The target is a trigger factor C-terminal domain-containing protein from Candidatus Moranbacteria.

Target sequence: MALDQEALKKELIEAFHLEDVPEDKQEMLLAKIGESLMKRIFLETMEKMGDDGVKEYEALLEKEPTQETIEVFLESKIPGYNIFIRGVVTKFKEEMVEGAK

Starting nanobody, numbered sequentially along the chain: EVQVVESGGGLVQPGGSLRLSCAASGFSSFMFIASVGWYRQAPGNQHERVAIIFGSGSTKYPDSVKGRFTISRDNAKNTGYLQMNSLKSEDTAVYYCATLRVDLLFRLYEYWGQGTQVTVSS

Folding the sequences together gives this model.
Amino acid sequence: MALDQEALKKELIEAFHLEDVPEDKQEMLLAKIGESLMKRIFLETMEKMGDDGVKEYEALLEKEPTQETIEVFLESKIPGYNIFIRGVVTKFKEEMVEGAK
Amino acid sequence: EVQVVESGGGLVQPGGSLRLSCAASGFSSFMFIASVGWYRQAPGNQHERVAIIFGSGSTKYPDSVKGRFTISRDNAKNTGYLQMNSLKSEDTAVYYCATLRVDLLFRLYEYWGQGTQVTVSS
């Protein structure tokens, strides 16, 4: 996965034109945007895996998985998962900017 | 900075009810909740999971508590709940809340509270 949290924050600041917003308000807005983005990523991932895939994911979580086990599972269900995530982020940015017009 | 705190334990008679709360704070907005679980441990025993709720909203319970315990979440308050009805002496234990979170890379982070005592005694 190529995303890190600080790079994503900068990307969102640029996309939503927050550069000139006071720092405390910028942090509050980023928290709201981050929460929405994470919800979108989760829902899109679950939808892509389908009902059976979600059941398998939940069964995996019950077995105290390692990080490697989760990564292997996600890749098996969604080949090229990091590309998929990048696509979700791009679509989210476009929809949120479009809605703000 | 991350805190998970249980509350609502206490002494109750058999057949009684208790509602446990699990307040979580200090998490990054770039994390998602994969699951919230309630676990219990009586002296000399291993941890037993008594309820789990997943990010999807689906829930699971072991037979020992099914029909008597109900797990729920209030996302706006970042708080989980365990409603325990028809309590029995064998439910006496320290109850722990545990949350499993994921970041953007689906890295897993497990956080536990310190526990709250539930005692069912006549």

All structures and changes in binding described here are computed, not measured.

## Round 1: F54Y

F54Y, in CDR2, merits a look because it leaves predicted binding about where it starts. The original F54 rests against target E58, L61 and E62. Tyrosine adds only a hydroxyl, but the variant cannot be placed reliably on the target, so its contacts are unknown. The starting design remains the baseline, the best design so far.

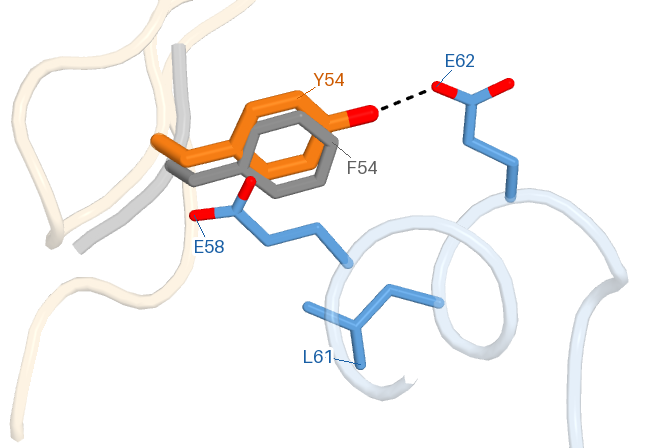
Binder F54Y beside target E58, L61 and E62, with the old side chain gray, the new one orange and target residues blue. These views use one predicted model apiece and draw its polar contacts as dashes; only those that persist from model to model count as bonds in the text.

## Round 2: E110R

The CDR3 substitution under evaluation is E110R, and the result is predicted to bind more tightly than the baseline. E110 has no stable partner, while R110 just grazes target L61 and E64, and binder L108 gains packing against target L61. Replacing a negative charge with a positive one near the acidic E64 plausibly helps even without close contact. E110R is carried forward.

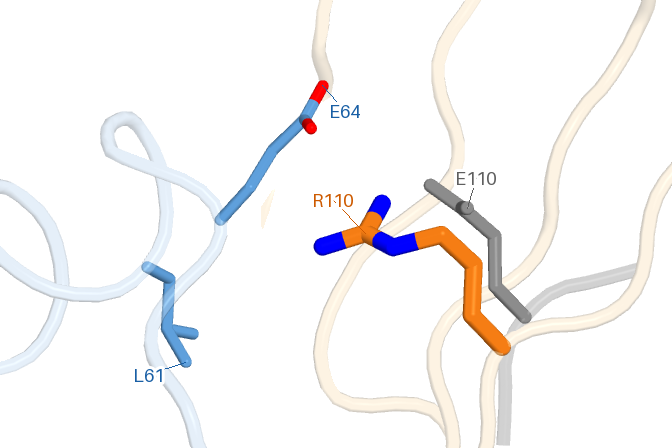
Binder E110R near target L61 and E64.

## Round 3: S29V and G55W

Benchmarked against the baseline, the variant with S29V in CDR1 and G55W in CDR2 ranks about equally for predicted binding. V29 trades serine's hydrogen bonds with target A31 and E35 for packing against L30. G55 only brushes target F42, whereas W55 lies against K39. The binder shifts, gaining hydrogen bonds through its N75 and N78 while losing contacts through its S28, F54 and K60. These changes appear to cancel, and neither substitution is kept.

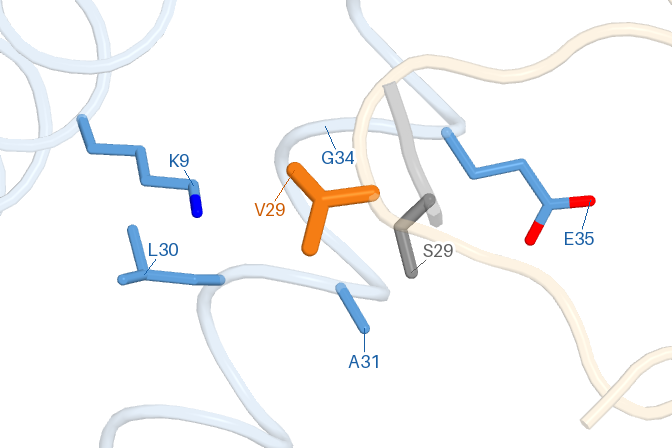
Binder S29V among target K9, L30, A31, G34 and E35.

## Round 4: S28D and K60E

For S28D in CDR1 with K60E in CDR2, the predicted outcome is a large loss of affinity. In the baseline, S28 hydrogen-bonds to target Q5, and K60 forms a salt bridge with target E62. The variant has no dependable bound model, but repulsion between the new E60 and target E62 is a likely contributor. The baseline stands.

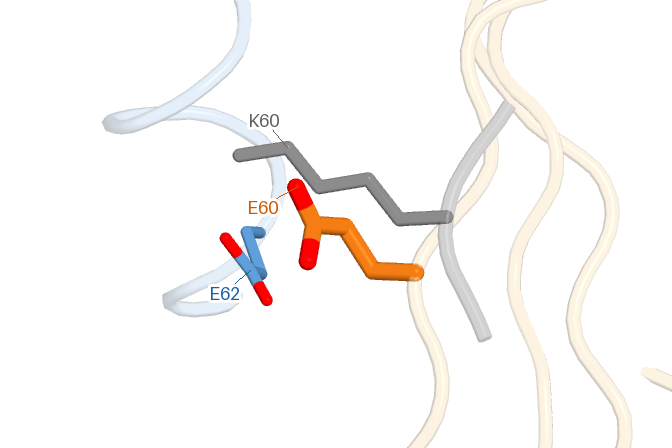
Binder K60E opposite target E62.

## Round 5: F32L and A34I

If the binder takes F32L and A34I in CDR1, its complex is expected to form more readily. L32 preserves phenylalanine's contacts with target M38, K39 and F42. A34 scarcely reaches target Y57 and L61, whereas I34 packs against both and against F42, which suggests that it fills spare hydrophobic space. Binder F30 and F106 also gain packing, although S28 and S29 lose hydrogen bonds. Both substitutions enter the baseline, their separate effects unresolved.

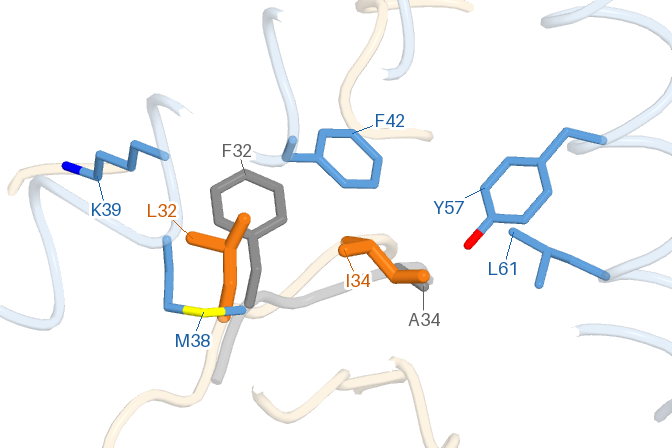
Binder F32L and A34I against target M38, K39, F42, Y57 and L61.

## Round 6: L32D and R107E

After L32D in CDR1 and R107E in CDR3, the binder shows a large loss of predicted affinity relative to the baseline. Beforehand, L32 covers target M38, K39 and F42, and R107 leans on target Q67; afterwards, the binding geometry is uncertain. Aspartate is probably costly to bury on this largely nonpolar patch, and both changes make the binder more negative against an acidic target. Both are discarded.

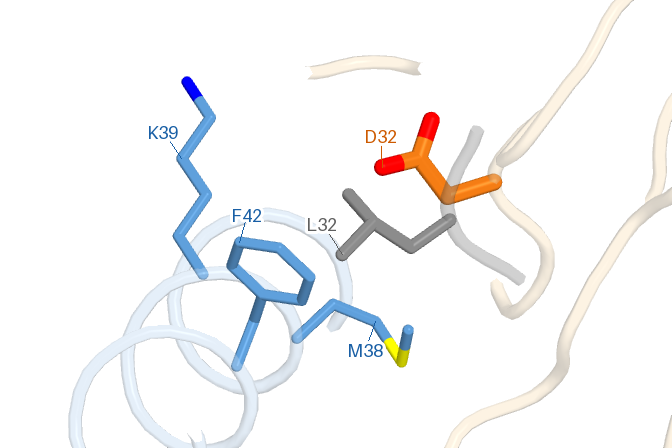
Binder L32D beside target M38, K39 and F42.

## Round 7: L32F and R107S

The pairing of L32F and R107S deserves attention because it impairs predicted binding. The restored F32 meets the same target residues as leucine, while S107 replaces arginine's packing against target Q67 with a hydrogen bond. Further hydrogen bonds appear elsewhere, but binder L100 loses its packing with target L61, and binder F106 with target I41 and F42. The lost hydrophobic contact may outweigh the polar gains. The baseline keeps L32 and R107.

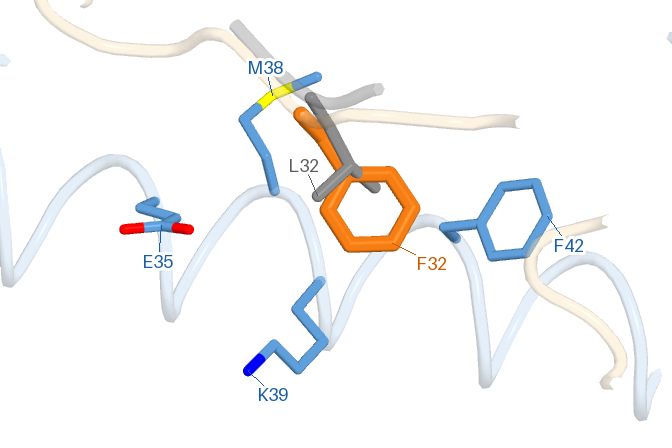
Binder L32F among target E35, M38, K39 and F42.

## Round 8: S29E and S56H

Here S29E in CDR1 and S56H in CDR2 are evaluated, and the result is modelled as a far looser binder than the baseline. S29 only skims target Q5 and K9, but S56 hydrogen-bonds to target E58. No trustworthy structure emerges for the variant. Histidine might disrupt that bond, and glutamate might be repelled by nearby target E35. Neither is retained.

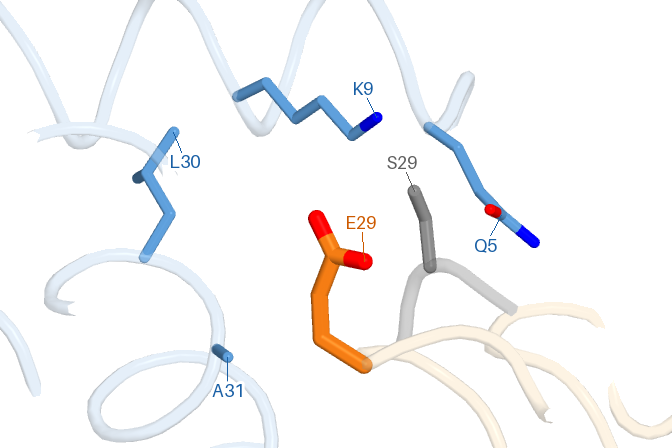
Binder S29E near target Q5, K9, L30 and A31.

## Round 9: F30L and F106L

Compared with the baseline, the variant with F30L in CDR1 and F106L in CDR3 ranks far lower for predicted binding. F30 nestles among target Q5, L8, K9, L12, G34 and M38, and F106 among target I41, F42, L74 and Y81. Leucine may leave either site underfilled, but without a reliable pose or a single substitution, the loss cannot be assigned to one. The baseline is unchanged.

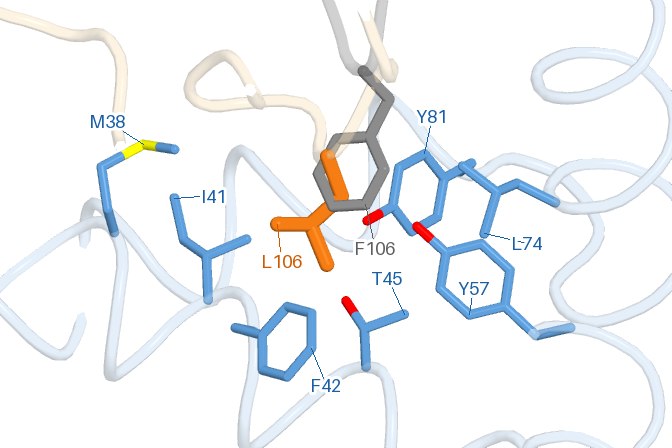
Binder F106L among target M38, I41, F42, T45, Y57, L74 and Y81.

## Round 10: L100Q and F106P

For L100Q and F106P, both in CDR3, the prediction is essentially unchanged affinity. L100 packs against target L61, whereas Q100 hydrogen-bonds to its backbone. P106 gives up the aromatic ring's hydrophobic contacts and makes a backbone hydrogen bond to target Q67. Binder S58 also bonds to target E58, and binder R110 settles against target E64. Such gains may offset the missing ring, which is dispensable in this combination. The pair is not adopted.

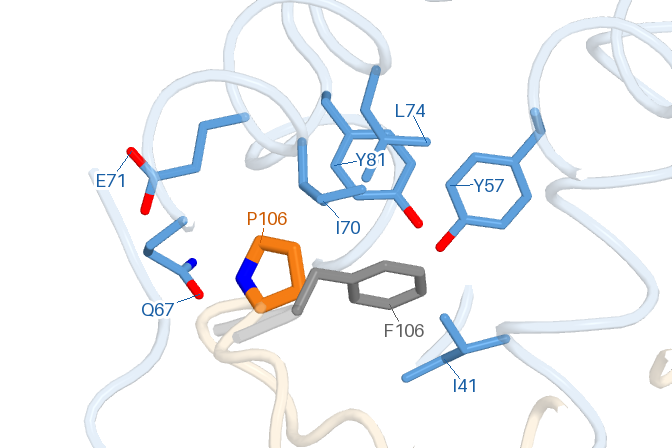
Binder F106P with target I41, Y57, Q67, I70, E71, L74 and Y81.

## Round 11: F54M and K60A

If CDR2 receives F54M and K60A, the complex is predicted to form much less readily. F54 spans target E58, L61 and E62, but M54 holds only E58, and A60 loses lysine's salt bridge and packing with target E62. Binder F30 and L108 shed packing too. A weaker grip on the end of this target helix is a reasonable explanation, and the baseline stays.

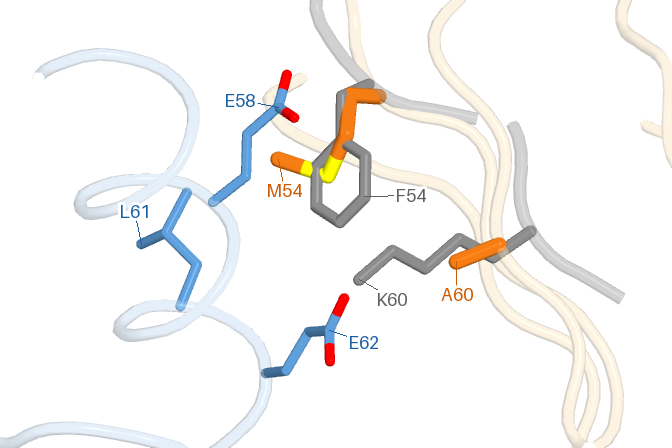
Binder F54M and K60A facing target E58, L61 and E62.

## Round 12: I34P and L108P

After I34P in CDR1 and L108P in CDR3, computed affinity falls far below the baseline. I34 contacts target F42, Y57 and L61, while L108 contacts target L61, P65 and I70 and makes a backbone hydrogen bond to Q67. The variant's placement is unresolved. Proline restricts the backbone and lacks an amide hydrogen, so it could distort either loop. Both substitutions are dropped.

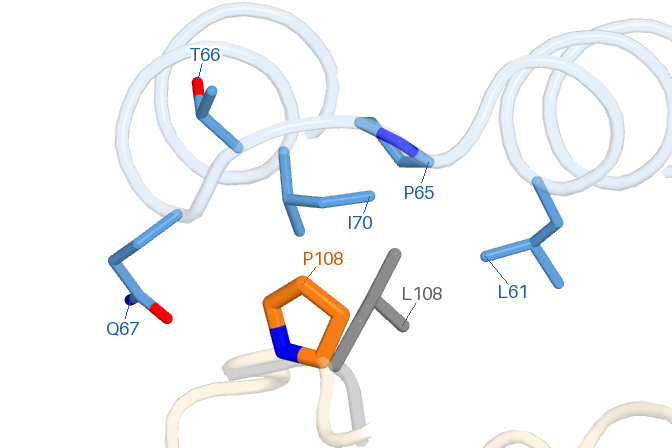
Binder L108P beside target L61, P65, T66, Q67 and I70.

## Round 13: S29T and I34W

S29T with I34W is of interest because the pair sharply weakens predicted binding. T29 exchanges serine's glancing contacts for packing against target L30. W34 still meets target F42 and Y57 but loses L61, as does binder L108, and binder F54 slips off target E62. Tryptophan may be too bulky for a space that accommodates isoleucine. The baseline holds.

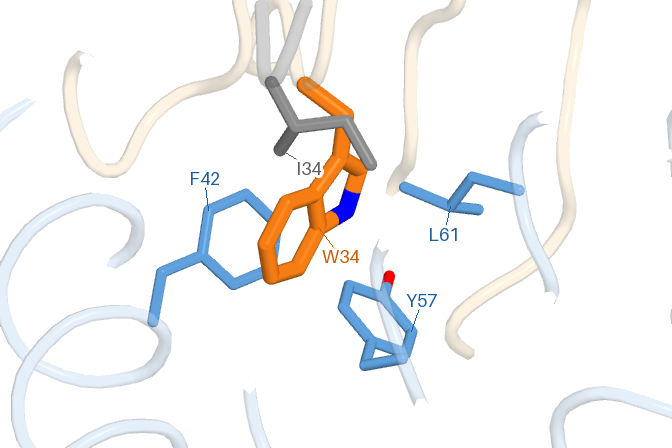
Binder I34W against target F42, Y57 and L61.

## Round 14: F54L and F106M

Under evaluation are F54L in CDR2 and F106M in CDR3, and the result is a tighter predicted binder than the baseline. L54 retains target E58, L61 and E62, unlike the earlier methionine. M106 keeps target I41, F42 and Y81 but releases L74. In CDR1, F30 loses target M38, while S28 regains its hydrogen bond to target Q5 and S29 engages target A31 and E35. The smaller side chains may let the whole binder seat better, though neither can be credited alone. Both join the baseline.

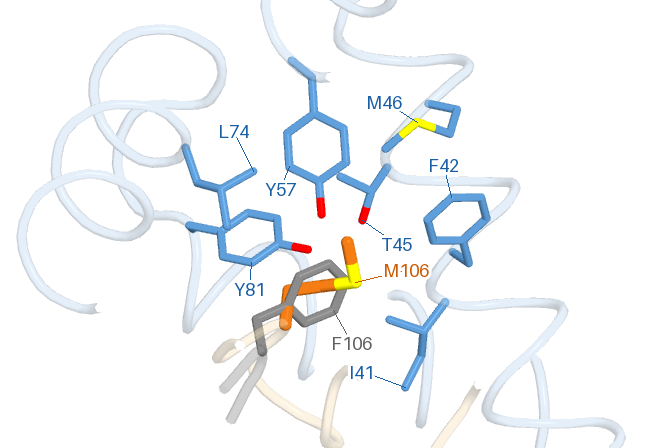
Binder F106M among target I41, F42, T45, M46, Y57, L74 and Y81.

## Round 15: S56L and D103G

Set against the baseline, the variant with S56L in CDR2 and D103G in CDR3 ranks lower for predicted binding. L56 lies against target V54 and E58 but forfeits serine's hydrogen bonding to E58. Binder position 103 makes only marginal contact with target M38 either way. The contacts just recovered by binder S28 and S29 also disappear, so lost hydrogen bonds may explain the decline. Neither change is kept.

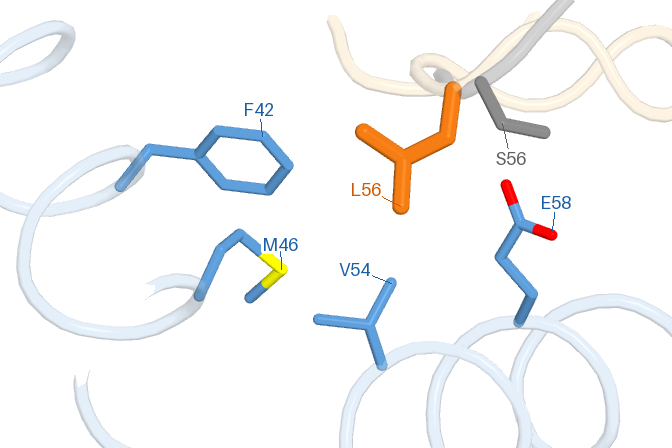
Binder S56L near target F42, M46, V54 and E58.

## Round 16: K60Y and L100F

For K60Y in CDR2 with L100F in CDR3, the computed outcome is a steep drop in affinity. Y60 still touches target E62 but lacks lysine's complementary charge, and F100 fails to maintain leucine's contact with target L61. Either could be responsible, and a new salt bridge from framework R49 to target E64 does not compensate. The baseline remains.

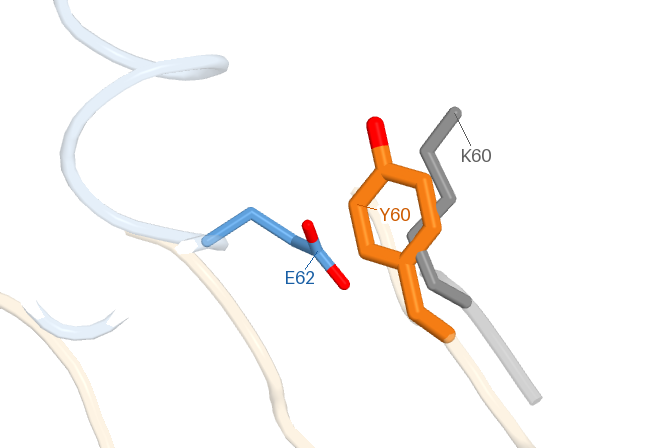
Binder K60Y opposite target E62.

## Round 17: L100R and L104V

If CDR3 acquires L100R and L104V, the complex is expected to form more readily. R100 keeps leucine's packing against target L61 and adds a hydrogen bond to its backbone, bringing positive charge to an acidic region. V104 retains target L8 and M38 while leaving Q5. Binder R49 forms a salt bridge with target E64, and binder L105 and R107 reach target I85 and E71, respectively, although binder L108 loses its backbone bond to target Q67. Charge complementarity and extra packing may both contribute, and the pair is carried forward.

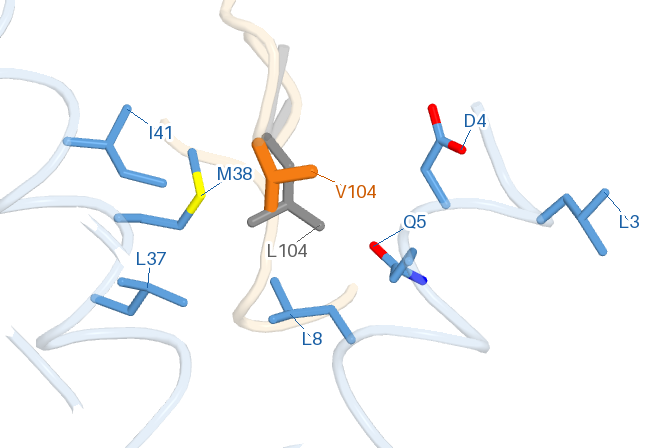
Binder L104V among target L3, D4, Q5, L8, L37, M38 and I41.

## The resulting design

The best design overall comes from round 17 and carries F32L, A34I, F54L, L100R, L104V, F106M and E110R. It is predicted to bind far better than the starting nanobody, through a confidently modelled interface.

Final sequence: EVQVVESGGGLVQPGGSLRLSCAASGFSSFMLIISVGWYRQAPGNQHERVAIILGSGSTKYPDSVKGRFTISRDNAKNTGYLQMNSLKSEDTAVYYCATRRVDVLMRLYRYWGQGTQVTVSS

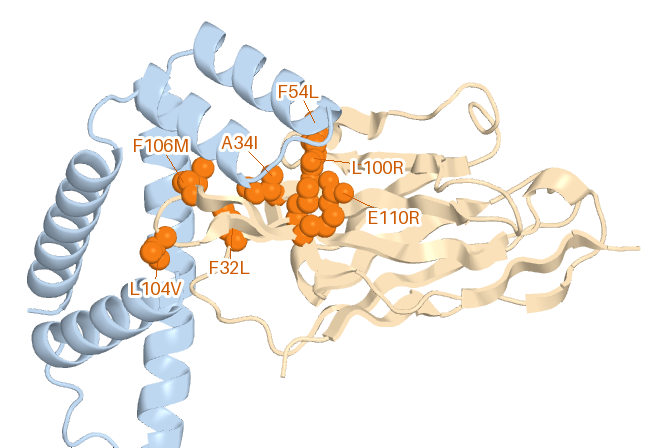
The final complex, with the target pale blue, the binder pale orange and side chains that differ from the start as orange spheres.

## What the target favors

The predictions favor well-fitted hydrophobic side chains against the target's helices. Binder F30 supplies an aromatic anchor near target L8 and L12. Medium-sized nonpolar residues at binder positions 32, 34, 54, 104, 106 and 108 cover the surface around target M38, I41, F42, L61, I70 and Y81.

Around this core, they favor small hydrogen-bonding residues and positive charge. Binder S28, S29 and S56 engage target Q5, A31 and E58, respectively, while binder R49, K60, R100 and R110 gather around the acidic stretch containing target E62 and E64.

Because most substitutions come in pairs, the warnings about individual positions are inferences. The predictions disfavor added acidic residues, loss of the lysine at binder position 60, larger replacements for S56, tryptophan at 34, and prolines at 34 and 108 together. Fit and complementary charge appear to matter more than bulk.